A two-helix minibinder for a Raineyella ACT domain-containing protein

A phenylalanine in a loop, between a helix and a strand, is the landmark of this site on an ACT domain-containing protein from Raineyella. The structures and the effects on binding described here all come from computation rather than experiment.

Target: MTEQAADPSVPRSWVALVECLDQPGALMALASVFAERGVNFTSLATGALDGRPGAISLTFVATARQCQVLRRAAGRLTVVTSLVLRPFDHPGARAAGVVRMPPGIAFRPPAEVDVMWSGDSAAGQPVLVEGTLAAVAAVAAAAREAGALTIGTVISEVR

Starting binder: MSEDFEEFFEKLKKRLKKAKSKEERKQIIENYIQNYKIILEANGGETEEAKKEYEEFKKLARSL

Computed backbone of the complex, before any changes:
């Protein structure tokens, strides 16, 4: 078996942070670029992450070859002023999340997952987490398994 | 139909002119449908109007 990173034909998860001049136009253009190349968004969020207008964050599954094509195509869009695209598990991709559990049900991030967190769900508090995107996603998956009522995440940074 | 609907549908039609097989056409159509759904959801698309627009896009796209 070859290494995952060395095989451009194996699908893997990616994350992008896009800055743009015309957010509605950029959204349509990005969706078209991805759709025509056989890639669907896993998630997409719009709005200012840090008070700046024209930000789009998105995740998707693609092979490394597809990702290279998408990076070039999206980067050529005139409405896109900045594009940072990384593997989903890249340490420069950061996120925050909130987990709400059913009344009286305790939840803590798994001990092996490196996140900053707080909150006592057994006492009715939300559990708040911050870390790499991959780490926050792992906490979200564990919370879902544990029966979370709601799970909200936001991609805060992609360097 | 909204301006976003018309714009995205025109992009789909333009892309289909380059498709090289019947299977490629079907795959492209489904990819556009799915990404349009995600766009509508990002724009607050759980209203009855958004659901109707999605269903209409899906219907028209699959007729190409």
């Amino acid at each position: 078996m070859t290494e995952q990173a060395a095989d451009p034909s194996v699908p893997r998860s990616w994350v992008a942070l896009v800055e743009c001049l015309d957010q509605p136009g950029a959204l349509m253009a990005l969706a078209s670029v991805f759709a025509e190349r056989g890639v669907n968004f896993t998630s997409l969020a719009t709005g200012a992450l840090d008070g700046r207008p024209g930000a789009i964050s998105l995740t998707f599954v693609a092979t490394a070859r597809q990702c290279q094509v998408l990076r070039r195509a999206a980067g050529r869009l005139t409405v896109v002023t900045s594009l940072v695209l990384r593997p989903f598990d890249h340490p420069g991709a950061r996120a925050a999340g909130v987990v709400r559990m059913p009344p009286g049900i305790a939840f803590r991030p798994p001990a092996e997952v490196d996140v900053m967190w707080s909150g006592d769900s057994a006492a009715g508090q939300p559990v708040l987490v911050e870390g790499t995107l991959a780490a926050v996603a792992a906490v979200a998956a564990a919370a879902r398994e544990a029966g979370a009522l709601t799970i909200g995440t936001v991609i805060s940074e992609v360097r | 139909m909204s301006e976003d609907f018309e714009e995205f549908f025109e992009k789909l039609k333009k892309r289909l002119k380059k498709a090289k097989s019947k299977e490629e056409r079907k795959q492209i159509i489904e990819n556009y449908i799915q990404n349009y759904k995600i766009i509508l959801e990002a724009n607050g698309g759980e209203t009855e109007e958004a659901k109707k627009e999605y269903e209409e896009f899906k219907k028209l796209a699959r007729s190409l």

The binder's first helix lies against target Met28, Ser32 and Glu36. Its second follows the same target helix and reaches loop residues Asn40 and Phe41 and strand residue Leu44. Each mutant is compared with the baseline, the best design so far.

1. I39A, in the second helix, gives higher predicted affinity. Ile39 touches target Leu27, Met28 and Ala31, whereas alanine reaches only Met28. However, binder Asn35, Tyr36 and Ala42 pick up contacts with that same patch, suggesting that the smaller side chain lets the helix settle closer. Despite some losses elsewhere, this becomes the baseline.

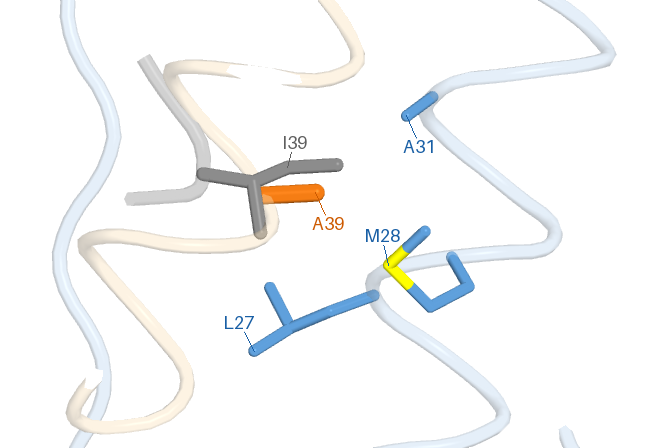
I39A beside target Leu27, Met28 and Ala31, with the old side chain gray, the new one orange and target residues blue. Here and below, any dashes link polar atoms that lie close in one sampled model; some don't hold up in repeat predictions, and the text doesn't count them.

2. With N43F, one turn further along, predicted affinity is lower. Asn43 hydrogen-bonds to the backbone of target Pro24 and touches both Pro24 and Leu27. Phenylalanine retains only the nonpolar contact with Pro24, and binder Ala42 also loses Leu27. The rigid ring may fit this corner poorly, and the baseline stays.

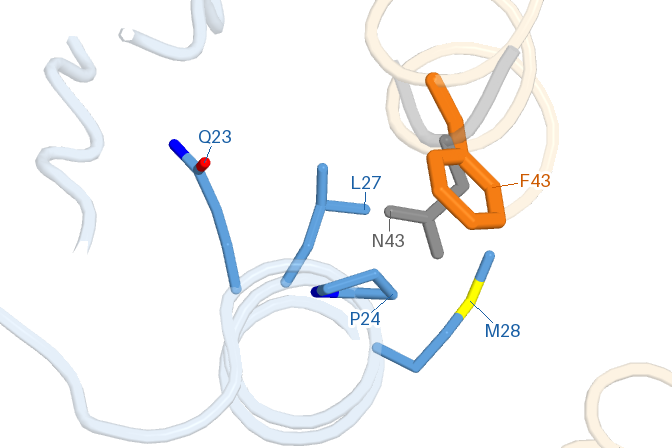
N43F near target Pro24, Leu27 and Met28.

3. N43L raises predicted affinity. Leucine also gives up the hydrogen bond, but it stays against target Pro24 and Leu27 and adds Met28. Being close to asparagine in shape, it plausibly fits where the ring does not. Leu43 is carried forward.

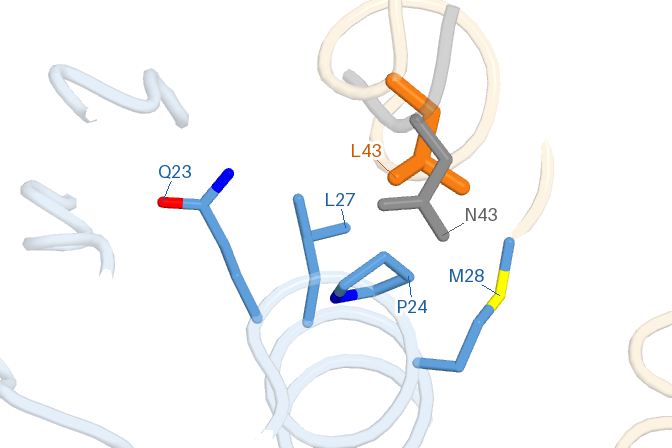
N43L near target Pro24, Leu27 and Met28.

4. K18I, N35S and A39G together make predicted affinity much lower, and the mutant cannot be placed reliably on the target. In the baseline, Lys18 only grazes target Glu36, Ala39 rests against Met28, and Asn35 hydrogen-bonds to the backbone of Ala31, Val39 and Phe41 and also to Asn40. Serine may be too short for that network, and glycine may loosen the helix, but their effects cannot be separated. None is kept.

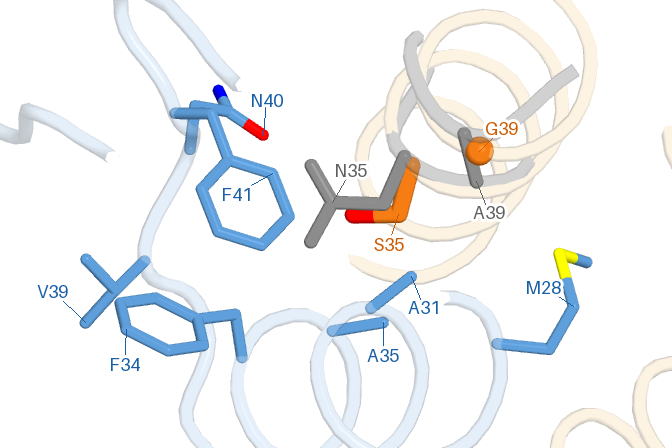
N35S and A39G with target Met28, Ala31, Val39, Asn40 and Phe41.

5. For N35D alone, predicted affinity is much lower, again without a dependable binding pose. Aspartate has nearly the shape of asparagine but cannot donate hydrogen bonds. If the amide is donating to target backbone carbonyls, the replacement would put a negative charge against those oxygens. Asn35 stays.

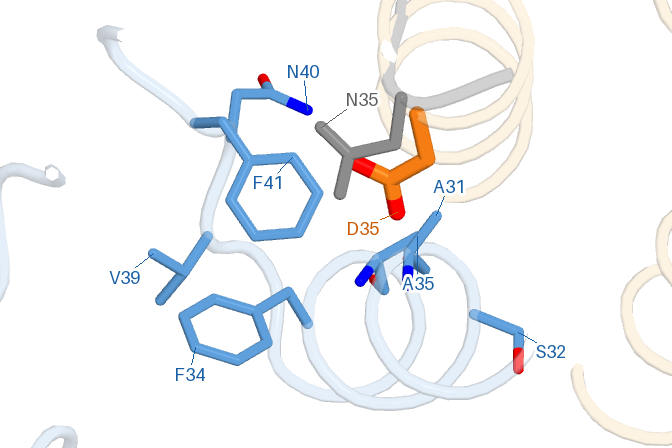
N35D laid onto the earlier design's pose, among target Ala31, Val39, Asn40 and Phe41.

6. Q34H leads to higher predicted affinity. Gln34 simply leans on target Asn40; histidine does that and also hydrogen-bonds to the backbone of Phe41. Nearby bonds rearrange: binder Asn31 now bonds to Asn40 through its side chain instead of its backbone, while binder Asn35 loses its bond to Asn40 and Lys11 its bond to target Ser32. The gain may reflect a better overall fit along the loop. His34 joins the baseline.

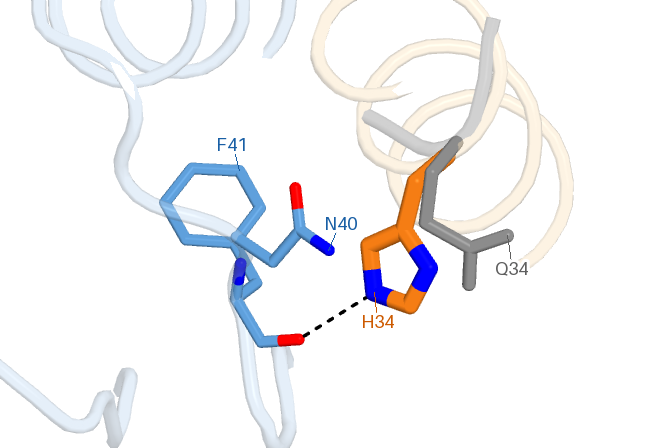
Q34H next to target Asn40 and Phe41.

7. Predicted affinity is higher with E7Y, F8M and I38M combined. In the first helix, Glu7 has no persistent contact, while tyrosine covers target Met28 and Ala29. Met8 adds Met28 to the Ala31 and Ser32 contacts of Phe8. In the second helix, Met38 keeps the hold of Ile38 on target Phe41 and Leu44 and extends to Ser43. Broader coverage of a largely nonpolar surface probably helps, though no single replacement can take the credit. All are carried forward.

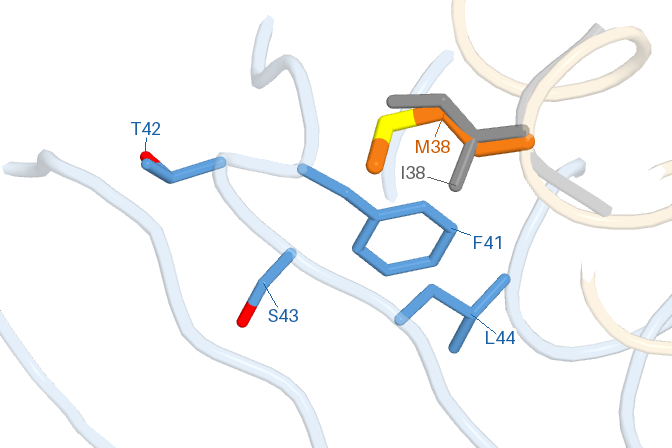
I38M against target Phe41, Ser43 and Leu44.

8. Y7F, Y32F and H34F leave predicted affinity about the same. Without their hydroxyls, the rings at 7 and 32 meet the same target residues, Met28 and Ala29 for the former and Ser32, Ala35 and Glu36 for the latter. Phe34 still touches target Asn40 but cannot bond to the Phe41 backbone, so that bond appears dispensable, at least in this combination. The baseline stands.

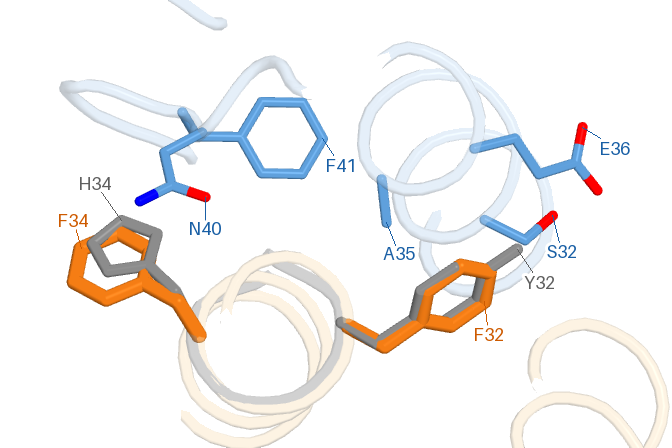
Y32F and H34F with target Ser32, Ala35, Glu36, Asn40 and Phe41.

9. R15H, I28E and A39I yield much lower predicted affinity. His15 preserves the arginine's bond to the backbone of target Glu36, and Glu28 loses only the isoleucine's marginal contacts. Ile39 adds target Ala31 and Leu44, yet binder Asn31, Asn35 and Leu40 each lose an interaction. Bulk at 39 may be propping the helix away, consistent with the first mutant, although the other replacements could contribute. The set is dropped.

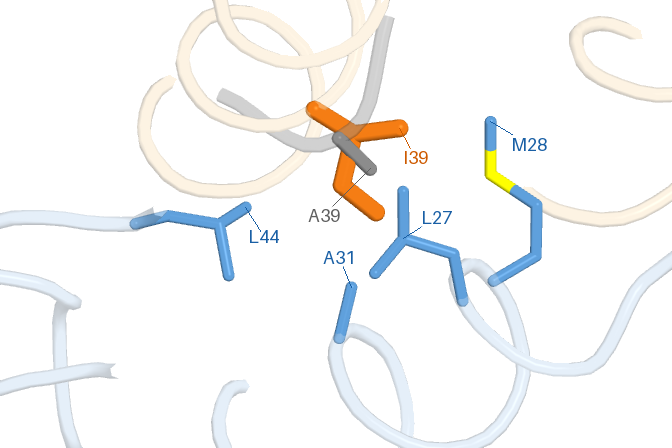
A39I among target Leu27, Met28, Ala31 and Leu44.

10. Q27M makes no appreciable difference to predicted affinity. Gln27, in the second helix, just brushes target Gly38, and methionine finds no lasting partner. This position seems to lie outside the working interface, and glutamine is retained.

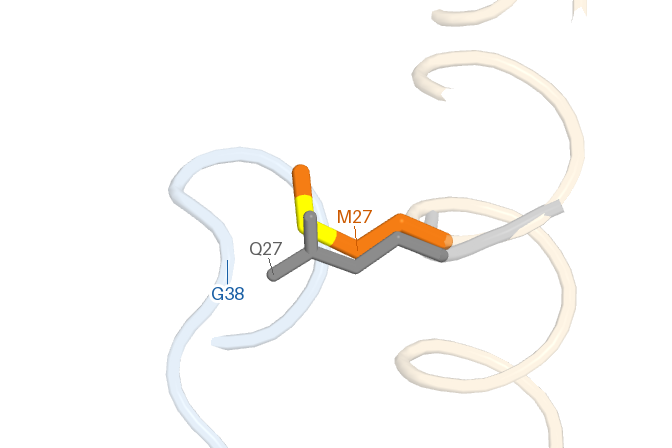
Q27M near target Gly38.

11. After N35Y, predicted affinity is much lower. Tyrosine reaches target Phe34 and still bonds to the backbone of Val39, but the asparagine's bonds to Ala31 and Phe41 are gone. Binder Asn31 also loses its bond to target Asn40. A large ring apparently cannot stand in for the compact amide, so the baseline is unchanged.

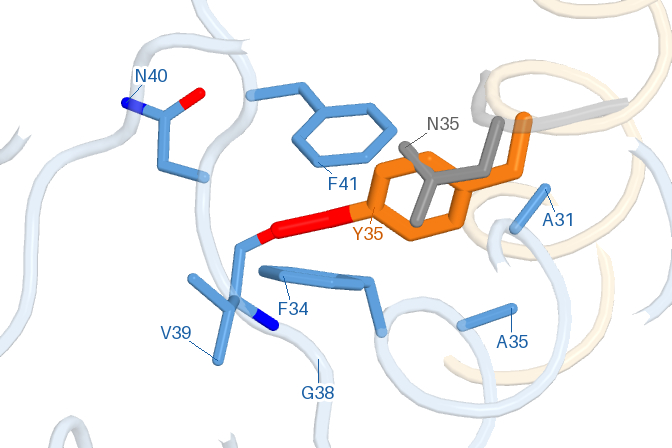
N35Y among target Ala31, Phe34, Ala35, Val39 and Phe41.

12. The mutant carrying R15M, Y32F and N35L has much lower predicted affinity. Met15 touches target Glu36 without the arginine's backbone bond, and Phe32 loses Ser32. Leu35 contacts target Phe34, Ala35, Asn40 and Phe41 but forms none of the asparagine's hydrogen bonds. Given the single replacements at 35, leucine is the likeliest cause, though it is not isolated here. Nothing carries forward.

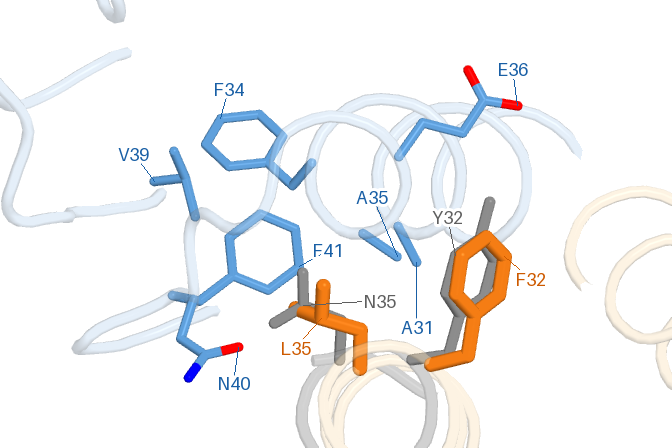
N35L and Y32F with target Phe34, Ala35, Glu36, Asn40 and Phe41.

13. With L43D, predicted affinity is essentially unchanged. Aspartate touches target Pro24 and Leu27 just as leucine now does. Tolerance of a charge suggests that size matters more than hydrophobicity here, although the contacts do not explain why aspartate matches leucine when asparagine earlier fell short. Leu43 remains.

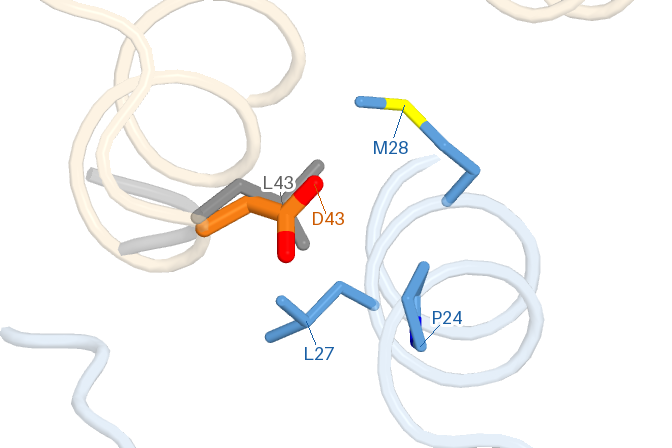
L43D beside target Pro24, Leu27 and Met28.

14. Y7W, K11H and Y36W make predicted affinity much lower. Trp7 keeps target Met28 but trades Ala29 for Ser32, His11 scarcely reaches the Ser32 that lysine lies against, and Trp36 meets Met28 as tyrosine does. Binder Met8 loses target Ala31, and binder Leu40 loses Met28. The bigger rings may crowd the area around Met28, but the blame cannot be apportioned, and the baseline holds.

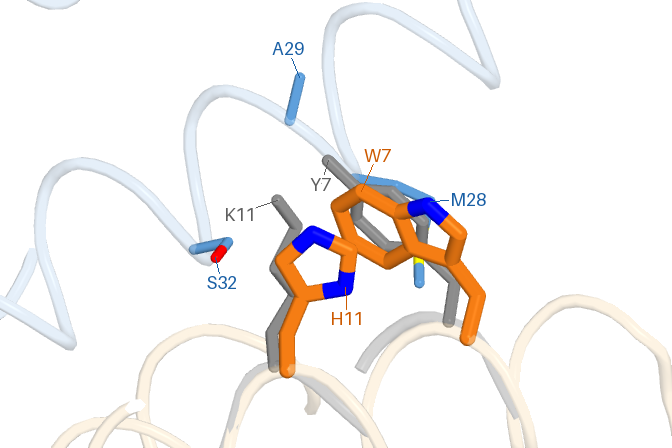
Y7W and K11H over target Met28, Ala29 and Ser32.

15. I28T leaves predicted affinity about level. Binder Ile28 only skims target Ala35, Glu36 and Gly38, and the smaller, polar threonine makes no stable contact. Little seems to depend on this edge of the interface, and isoleucine stays.

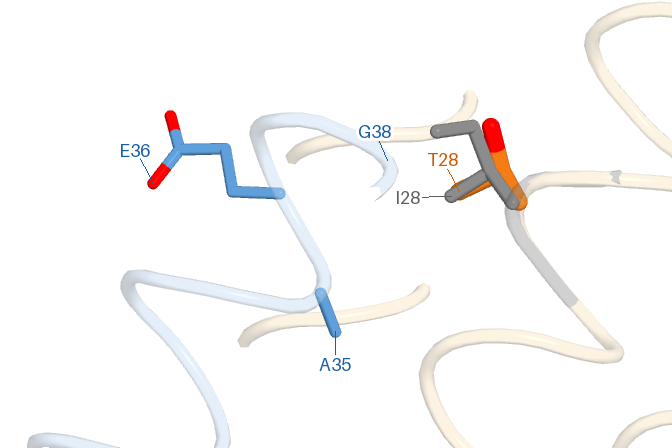
I28T near target Ala35, Glu36 and Gly38.

16. Predicted affinity is much lower for N35V. Valine still touches target Ala31 and Ala35, but it loses contact with Phe41 and all the asparagine's bonds to the backbone. A new bond from binder Asn31 to the backbone of target Ala35 evidently does not compensate. As with the other replacements here, the missing amide is the probable reason, and Asn35 is kept.

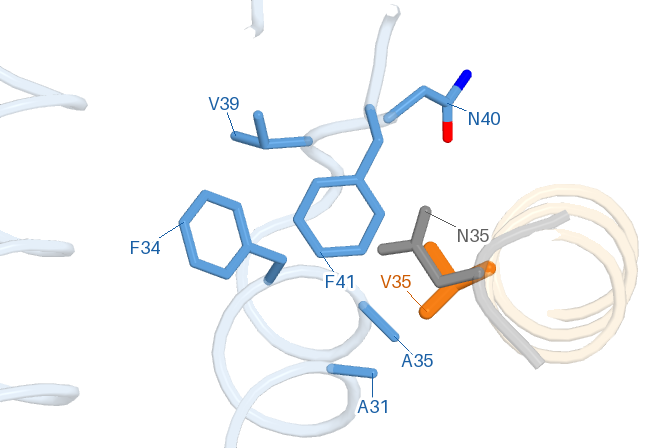
N35V among target Ala31, Ala35, Val39 and Phe41.

17. Y7F on its own has a negligible effect on predicted affinity. Phenylalanine covers target Met28 and Ala29 as tyrosine does, so the hydroxyl appears unnecessary. A backbone hydrogen bond between binder Ala42 and target Thr46 disappears without evident cost. Tyr7 is retained.

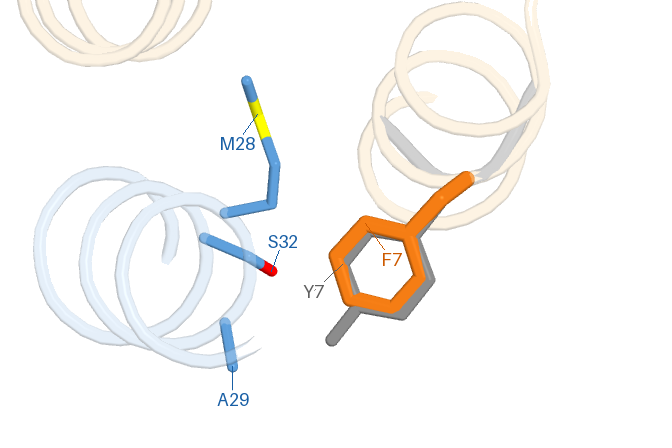
Y7F over target Met28, Ala29 and Ser32.

The best design overall is mutant 7, which carries E7Y, F8M, Q34H, I38M, I39A and N43L. Its interface is modelled with confidence, and its predicted affinity is much higher than that of the starting binder.

Final binder: MSEDFEYMFEKLKKRLKKAKSKEERKQIIENYIHNYKMALEALGGETEEAKKEYEEFKKLARSL

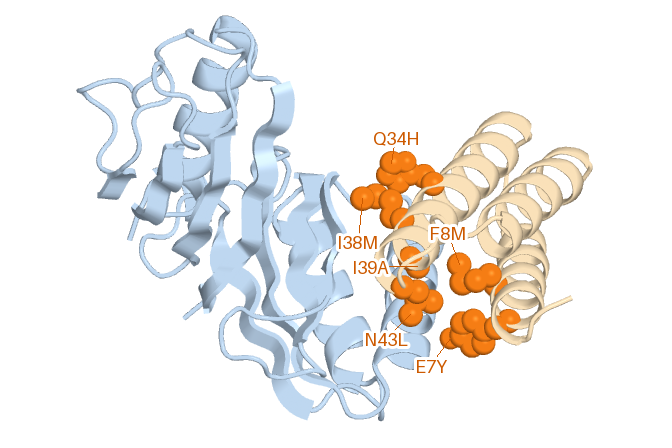
The final complex, with the target pale blue, the binder pale orange and side chains that differ from the start as orange spheres.

The predictions favor, above all, asparagine at binder position 35, where it bonds to the backbone of target Ala31, Val39 and Phe41. Charged, aromatic and aliphatic replacements all do much worse. Beside it, histidine is preferred to glutamine at 34, along the target loop.

Facing target Pro24, Leu27 and Met28, the predictions favor a small alanine at 39 and a medium-sized side chain at 43, leucine or aspartate rather than phenylalanine. Tyrosine or phenylalanine at 7 and methionines at 8 and 38 cover the target helix and strand, with their benefit seen only as a group. Arg15 and Tyr32 hold the area around target Glu36, though neither is tested alone, while binder positions 27 and 28 tolerate the single replacements tried. The main things to avoid are losing the amide at 35 and, less certainly, crowding target Met28 with isoleucine at 39 or tryptophans at 7 and 36.